# Editing a minibinder against ribosomal protein bL17

Target, large ribosomal subunit protein bL17: MSYRKLGRPSDQRRAMLRNLVTDFLRYERITTTEARAKEVRKIAEKMITLGKRGDLHARRQALAYILDESVVKKLFDDIAPRYKERNGGYTRIFKLGPRRGDGAPLAVIELV

Starting minibinder, 85 residues: EETIEEYEEYLKEVAINYGSRQQRKVYLIRKLIRALESGDNGREGRANIRKIRRDIRGIIQSMRNFAEIYRDTLQFEQEQIREQQ

Folding the sequences together gives this model.
Amino acid sequence: MSYRKLGRPSDQRRAMLRNLVTDFLRYERITTTEARAKEVRKIAEKMITLGKRGDLHARRQALAYILDESVVKKLFDDIAPRYKERNGGYTRIFKLGPRRGDGAPLAVIELV
Amino acid sequence: EETIEEYEEYLKEVAINYGSRQQRKVYLIRKLIRALESGDNGREGRANIRKIRRDIRGIIQSMRNFAEIYRDTLQFEQEQIREQQ
Repeated sequence: MSYRKLGRPSDQRRAMLRNLVTDFLRYERITTTEARAKEVRKIAEKMITLGKRGDLHARRQALAYILDESVVKKLFDDIAPRYKERNGGYTRIFKLGPRRGDGAPLAVIELV
Repeated sequence: EETIEEYEEYLKEVAINYGSRQQRKVYLIRKLIRALESGDNGREGRANIRKIRRDIRGIIQSMRNFAEIYRDTLQFEQEQIREQQ
């Protein structure tokens, strides 16, 4: 069996995660699976830290990941300034349990 | 490196995320209707309506992206099934 290194699962997983992070920063609250919410938290807090730095290099790093330039603008101009006095802990996760009992446990992630 | 079963679980996960975006779209449309019905034609009211409309465009694009992910994942799963036969 090959690796499936045609990149299908990992490429699609990365694409979903980029969309989730972009949506999270746009709407400040999303519902997804608990496993994805934990991954989104990691990246979103990194993005907020970039926004707090505010320099051109940080903005370029955020633009390379976030799918929508207007969301990067919101991150740097609106979201990150809210957390000027805080180091980490910018998000919280609420567990919702399995939807209809048939699948992965769901969660809500939101900005603090 | 995914099995057929893992592809199936991933497709379900993508569909769940698509469905929650549909719910957010409905919420945003209701929010837009309320903002238009309020009659606030001032700068703040107009800015609020522009923000809501931007958010609606964003969720529609997000749903398109998830649909594309679903189609691509399904195509990869079908190829994997053929390779196992």

The site spans a helical stretch of the target from P9 to Y27, the strand from R29 to T33, and nearby R36. Two binder helices lie across it: helix 1 reaches both the helical stretch and the strand, while helix 2 follows the helical stretch. The structures and outcomes reported here come from a structural model, so they are plausible predictions that no experiment has checked.

All edits are to the binder. Each mutant is compared with the parent sequence, the best design up to that point, and its edits are kept only if it improves on that parent.

## Helix 2 along the target helix

The first mutant is D55L. Binder D55 rests against target Y27 and hydrogen-bonds to it through its own backbone. The predicted effect is strongly negative, and the model cannot place the binder reliably. Leucine has the same backbone groups, so the loss of a polar side chain is the likelier cause.

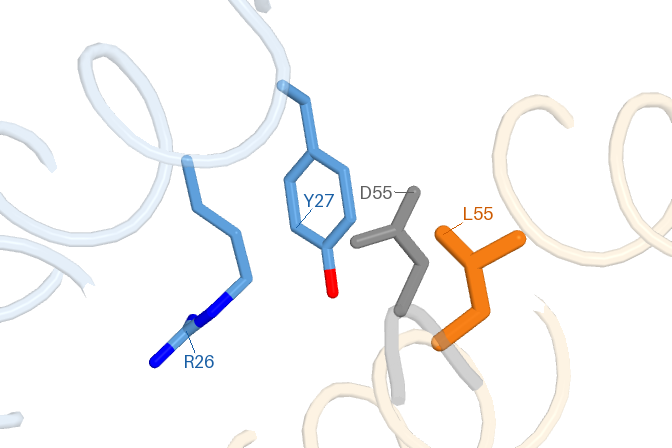
D55L overlaid on the parent's pose near target R26 and Y27, with the old side chain gray, the new one orange and target residues blue. Here and below, any dashes link polar atoms that lie close in one sampled model; only those that persist from model to model count as bonds in the text.

I59S changes the residue one turn along, which also lies against target Y27 and bonds to it through the backbone. Predicted binding is much weaker, with no dependable docking. Serine is polar and a poor helix former, and either trait may be unwelcome here.

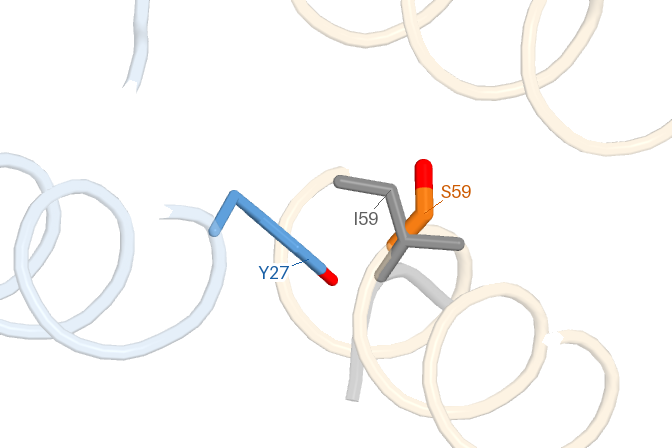
I59S beside target Y27.

The next mutant pairs T3D, at a loop position with no lasting target contact, with F66M, whose original ring sits on target M16, N19 and L20. The predicted effect is large and negative, leaving the binding mode uncertain. Flexible methionine may fill this patch less well than a flat ring, although T3D could contribute.

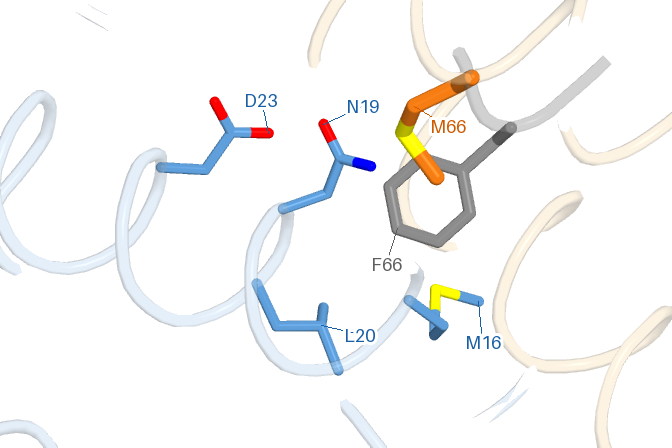
F66M among target M16, N19, L20 and D23.

D55I puts a branched hydrocarbon in place of the aspartate touching target Y27. Modelled binding is far weaker, and no clear pose emerges. As with leucine, a nonpolar side chain seems ill suited to this position.

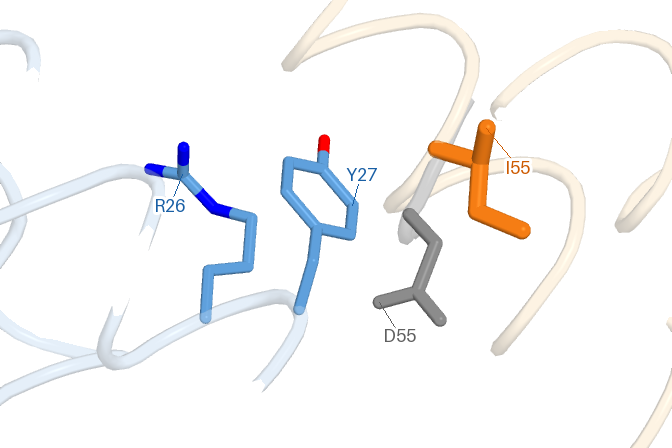
D55I superimposed on the parent's pose, with target R26 and Y27.

I69Q and Q80E come together. Binder I69 covers target A15 and M16, while Q80 has no regular partner. Predicted binding falls sharply and the binder's placement becomes unreliable. A polar amide on that nonpolar patch is the likely problem, but the two edits are not separated.

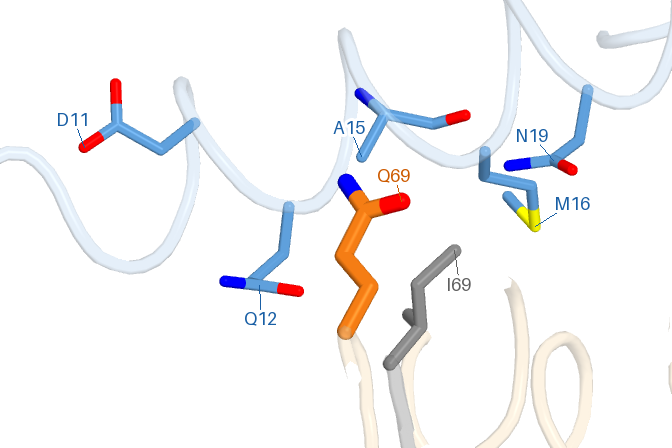
I69Q on the parent's pose, near target Q12, A15, M16 and N19.

## The target's N-terminal end and the M16 patch

Y7K and D72K introduce two lysines. Binder Y7 leans on target P9, and D72 only grazes target Q12. The predicted effect is positive, and both edits enter the parent sequence. K7 keeps little contact with P9, while K72 settles against target L6. That new contact may help, though neither edit can be credited alone.

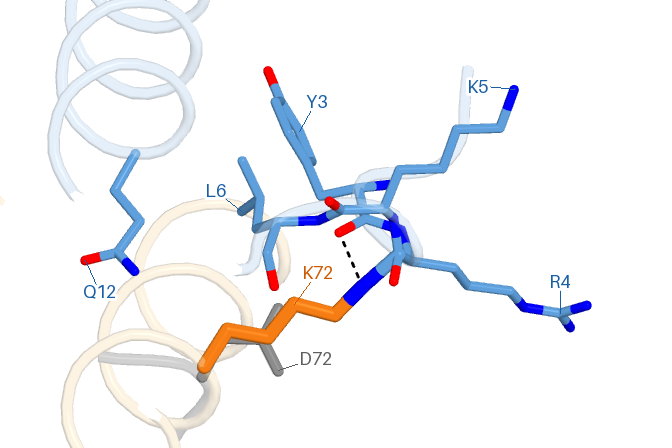
D72K with target Y3 through L6 and Q12.

D55L is now combined with E68I, replacing the aspartate on target Y27 and a glutamate with no consistent target contact. Binding is predicted to be far weaker, with no trustworthy pose. D55L alone did similar damage in the earlier parent, so it probably suffices to explain this.

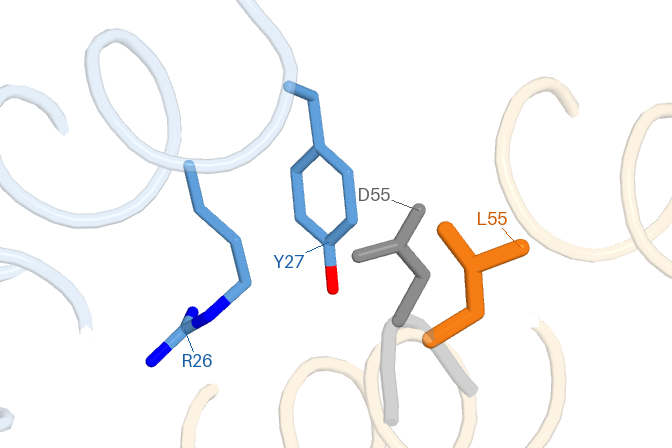
D55L laid over the parent's pose beside target R26 and Y27.

E13T and F66N alter both helices. Binder E13 touches target T33 and forms a salt bridge with R36, while binder F66 covers target M16, N19 and L20. A strongly negative predicted effect follows, and the complex is poorly defined. Both mutants lacking F66 fare badly, which suggests the ring matters, but the missing salt bridge could also count.

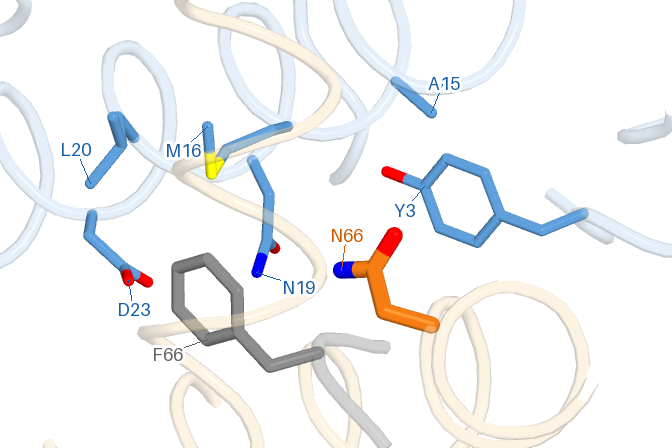
F66N overlaid on the parent's pose, facing target M16, N19 and L20.

Y10F removes a hydroxyl from helix 1. The tyrosine lies on target Q12, R13 and M16 and hydrogen-bonds to the backbone of the first two. Predicted binding is stronger, so F10 is carried forward. The ring keeps the same neighbors without those bonds, and binder R21 gains contact with target I30. The hydroxyl's bonds may not have repaid the cost of pulling it out of water.

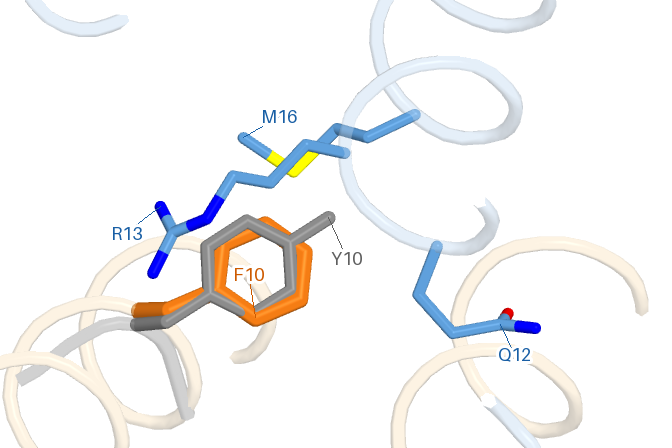
Y10F against target Q12, R13 and M16.

## Around target D23 and Y27

L28Y and G58Y add two aromatic rings. Binder L28 and G58 both skim target Y27, and G58 also skims R26. The predicted effect is negative. Y28 remains marginal and Y58 meets target R26, but binder R21 loses target I30 and T31, and the backbone of binder S62 loses its bond to target N19. The added bulk may shift the helices, with either tyrosine responsible.

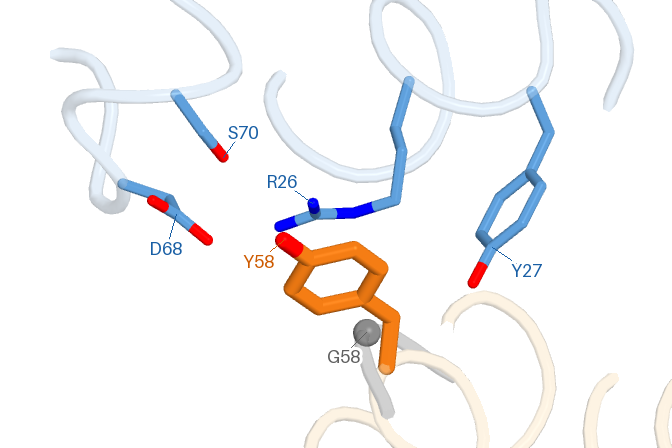
G58Y near target R26, Y27, D68 and S70.

F10A with R21L replaces the ring on target Q12, R13 and M16, along with an arginine that pairs with target D23, touches I30 and bonds to the T31 backbone. Predicted binding weakens. A10 makes no stable contact, L21 hardly reaches D23, and binder E2 loses its salt bridge to target R13. The gap left by the ring is a plausible cause, though R21L may share the blame.

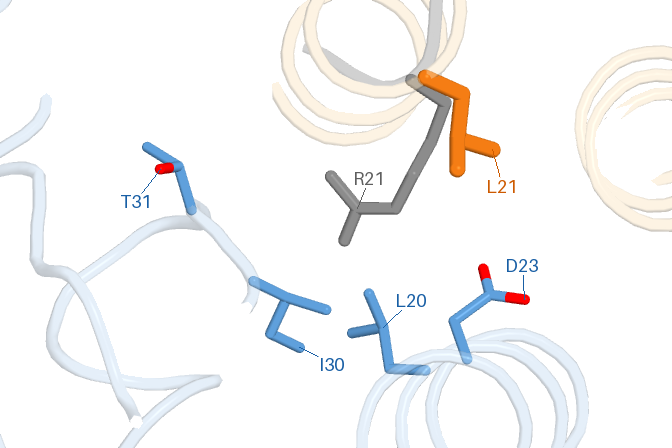
R21L with target L20, D23, I30 and T31.

R21K alone changes that same arginine, the partner of target D23, I30 and T31. The predicted effect is about neutral, and the parent sequence stands. Lysine retains only the D23 salt bridge, and binder S62 loses its hydrogen bonds to target N19. The arginine's contacts with the strand thus appear dispensable.

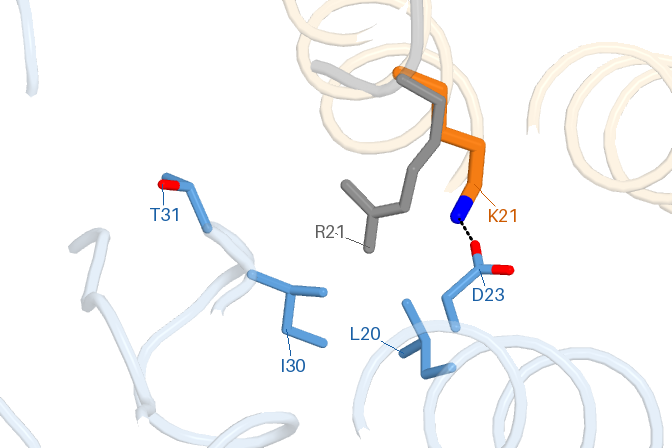
R21K amid target L20, D23, I30 and T31.

D55N swaps the aspartate on target Y27 for its uncharged counterpart. Predicted binding is essentially unchanged, so D55 stays. Asparagine preserves both the packing and the backbone bond. Set beside leucine and isoleucine, this suggests that the position needs a small polar side chain, with charge optional.

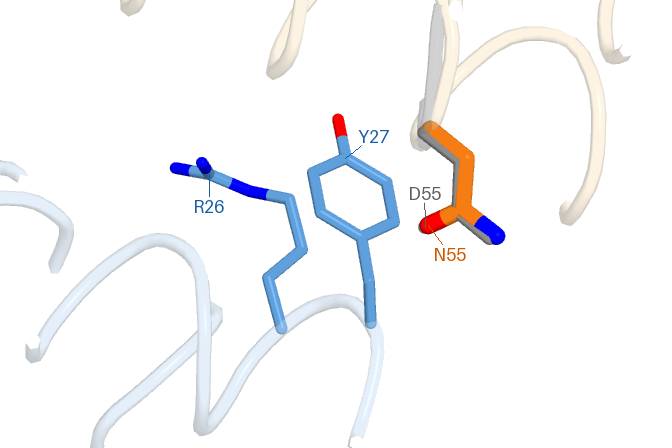
D55N next to target R26 and Y27.

I59A and E77L shorten the isoleucine on target Y27 and replace a glutamate that has no steady partner. The predicted effect is positive, and both join the parent sequence. A59 keeps just the backbone bond, and L77 makes no lasting contact. Binder N17 now meets target L20, while binder R21 leaves target I30 and T31 to lie against D23 and Y27. Alanine may make room for this rearrangement while, unlike serine, staying nonpolar and favoring a helix. An indirect contribution from L77 is also possible.

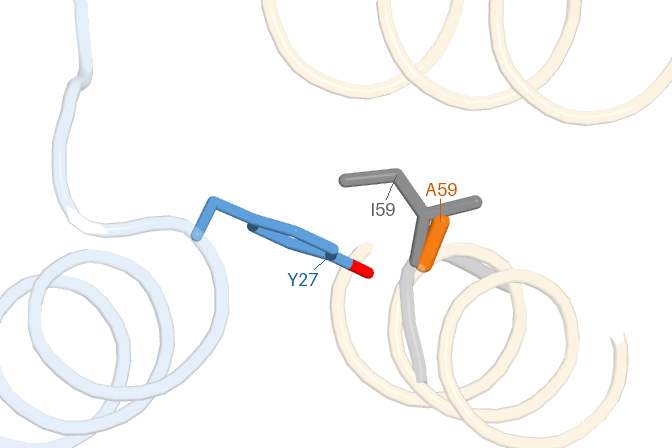
I59A alongside target Y27.

## Helix 1 and the target strand

R24M is paired with E79R. Binder R24 lies on target Y27 and bonds to the R29 backbone, while binder E79 brushes target L6. Little changes in predicted binding, and neither edit is kept. M24 still covers Y27, and R79 only skirts target Y3 and L6. Packing may matter more than the hydrogen bond at position 24.

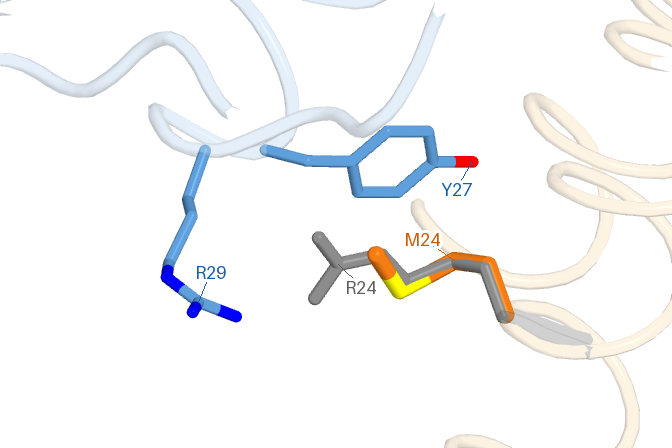
R24M with target Y27 and R29.

R21V and N65T replace the arginine now on target D23 and Y27 and an asparagine that touches and hydrogen-bonds to target N19. The predicted effect is negligible, leaving the parent sequence as it is. V21 scarcely contacts D23, and T65 touches N19 without the bond. The contacts do not explain why these losses cost so little, but the tolerance points toward F10A as the harmful edit in the earlier pair with R21L.

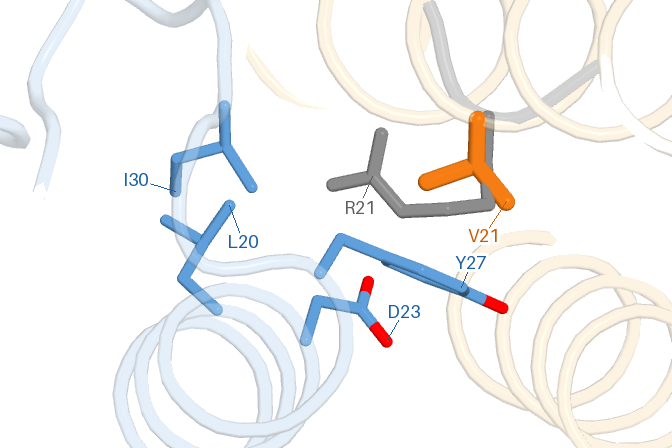
R21V near target L20, D23, Y27 and I30.

E13D shortens the acid that touches target T33 and pairs with R36. Predicted binding holds about level, and E13 is retained. D13 keeps the salt bridge and rests on R36 instead of T33, while binder V14 and N17 gain contact with target M16. Either acid seems able to supply the charge pair.

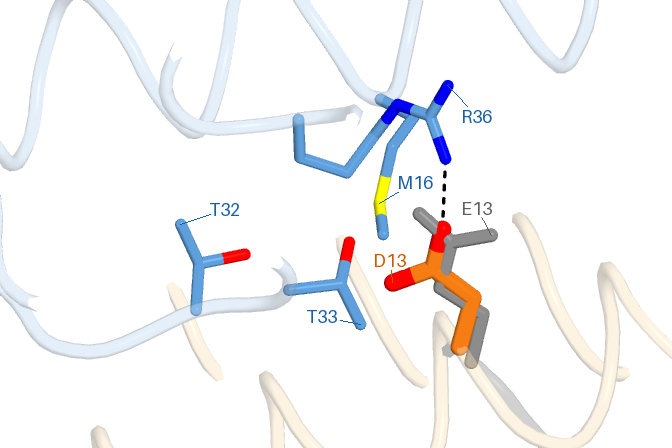
E13D with target M16, T32, T33 and R36.

## The whole interface

The best design carries Y7K, Y10F, I59A, D72K and E77L. Its predicted binding is far stronger than that of the starting design, and its interface is modelled with confidence.

Final sequence: EETIEEKEEFLKEVAINYGSRQQRKVYLIRKLIRALESGDNGREGRANIRKIRRDIRGAIQSMRNFAEIYRKTLQFLQEQIREQQ

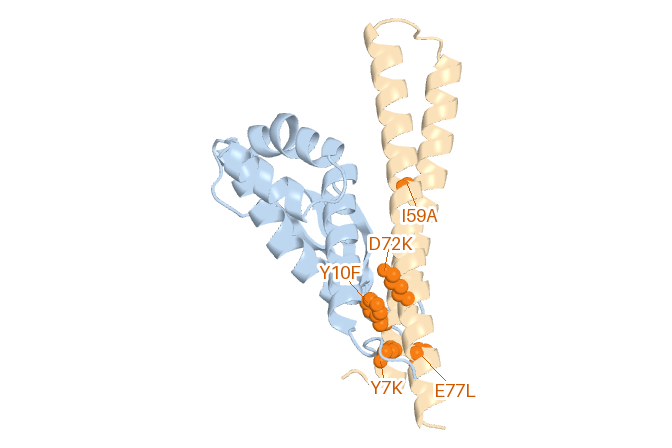
The final complex, with the target pale blue, the binder pale orange and side chains that differ from the start as orange spheres.

The predictions favor a nonpolar cluster around target M16, with phenylalanine at binder positions 10 and 66 and isoleucine at 69. Beside target Y27, they favor a small polar residue at binder position 55, aspartate or asparagine, and a nonpolar one at 59, where alanine is enough. An acid at binder position 13 suits target R36, and lysine at 72 fits near the target's N-terminal end. Binder positions 21, 24 and 65 appear more forgiving.

The predictions argue against leucine or isoleucine at 55 and serine at 59. Less certainly, since the evidence comes from paired edits, they also disfavor removing the ring at 10 or 66, making 69 polar, and placing bulky rings at both 28 and 58.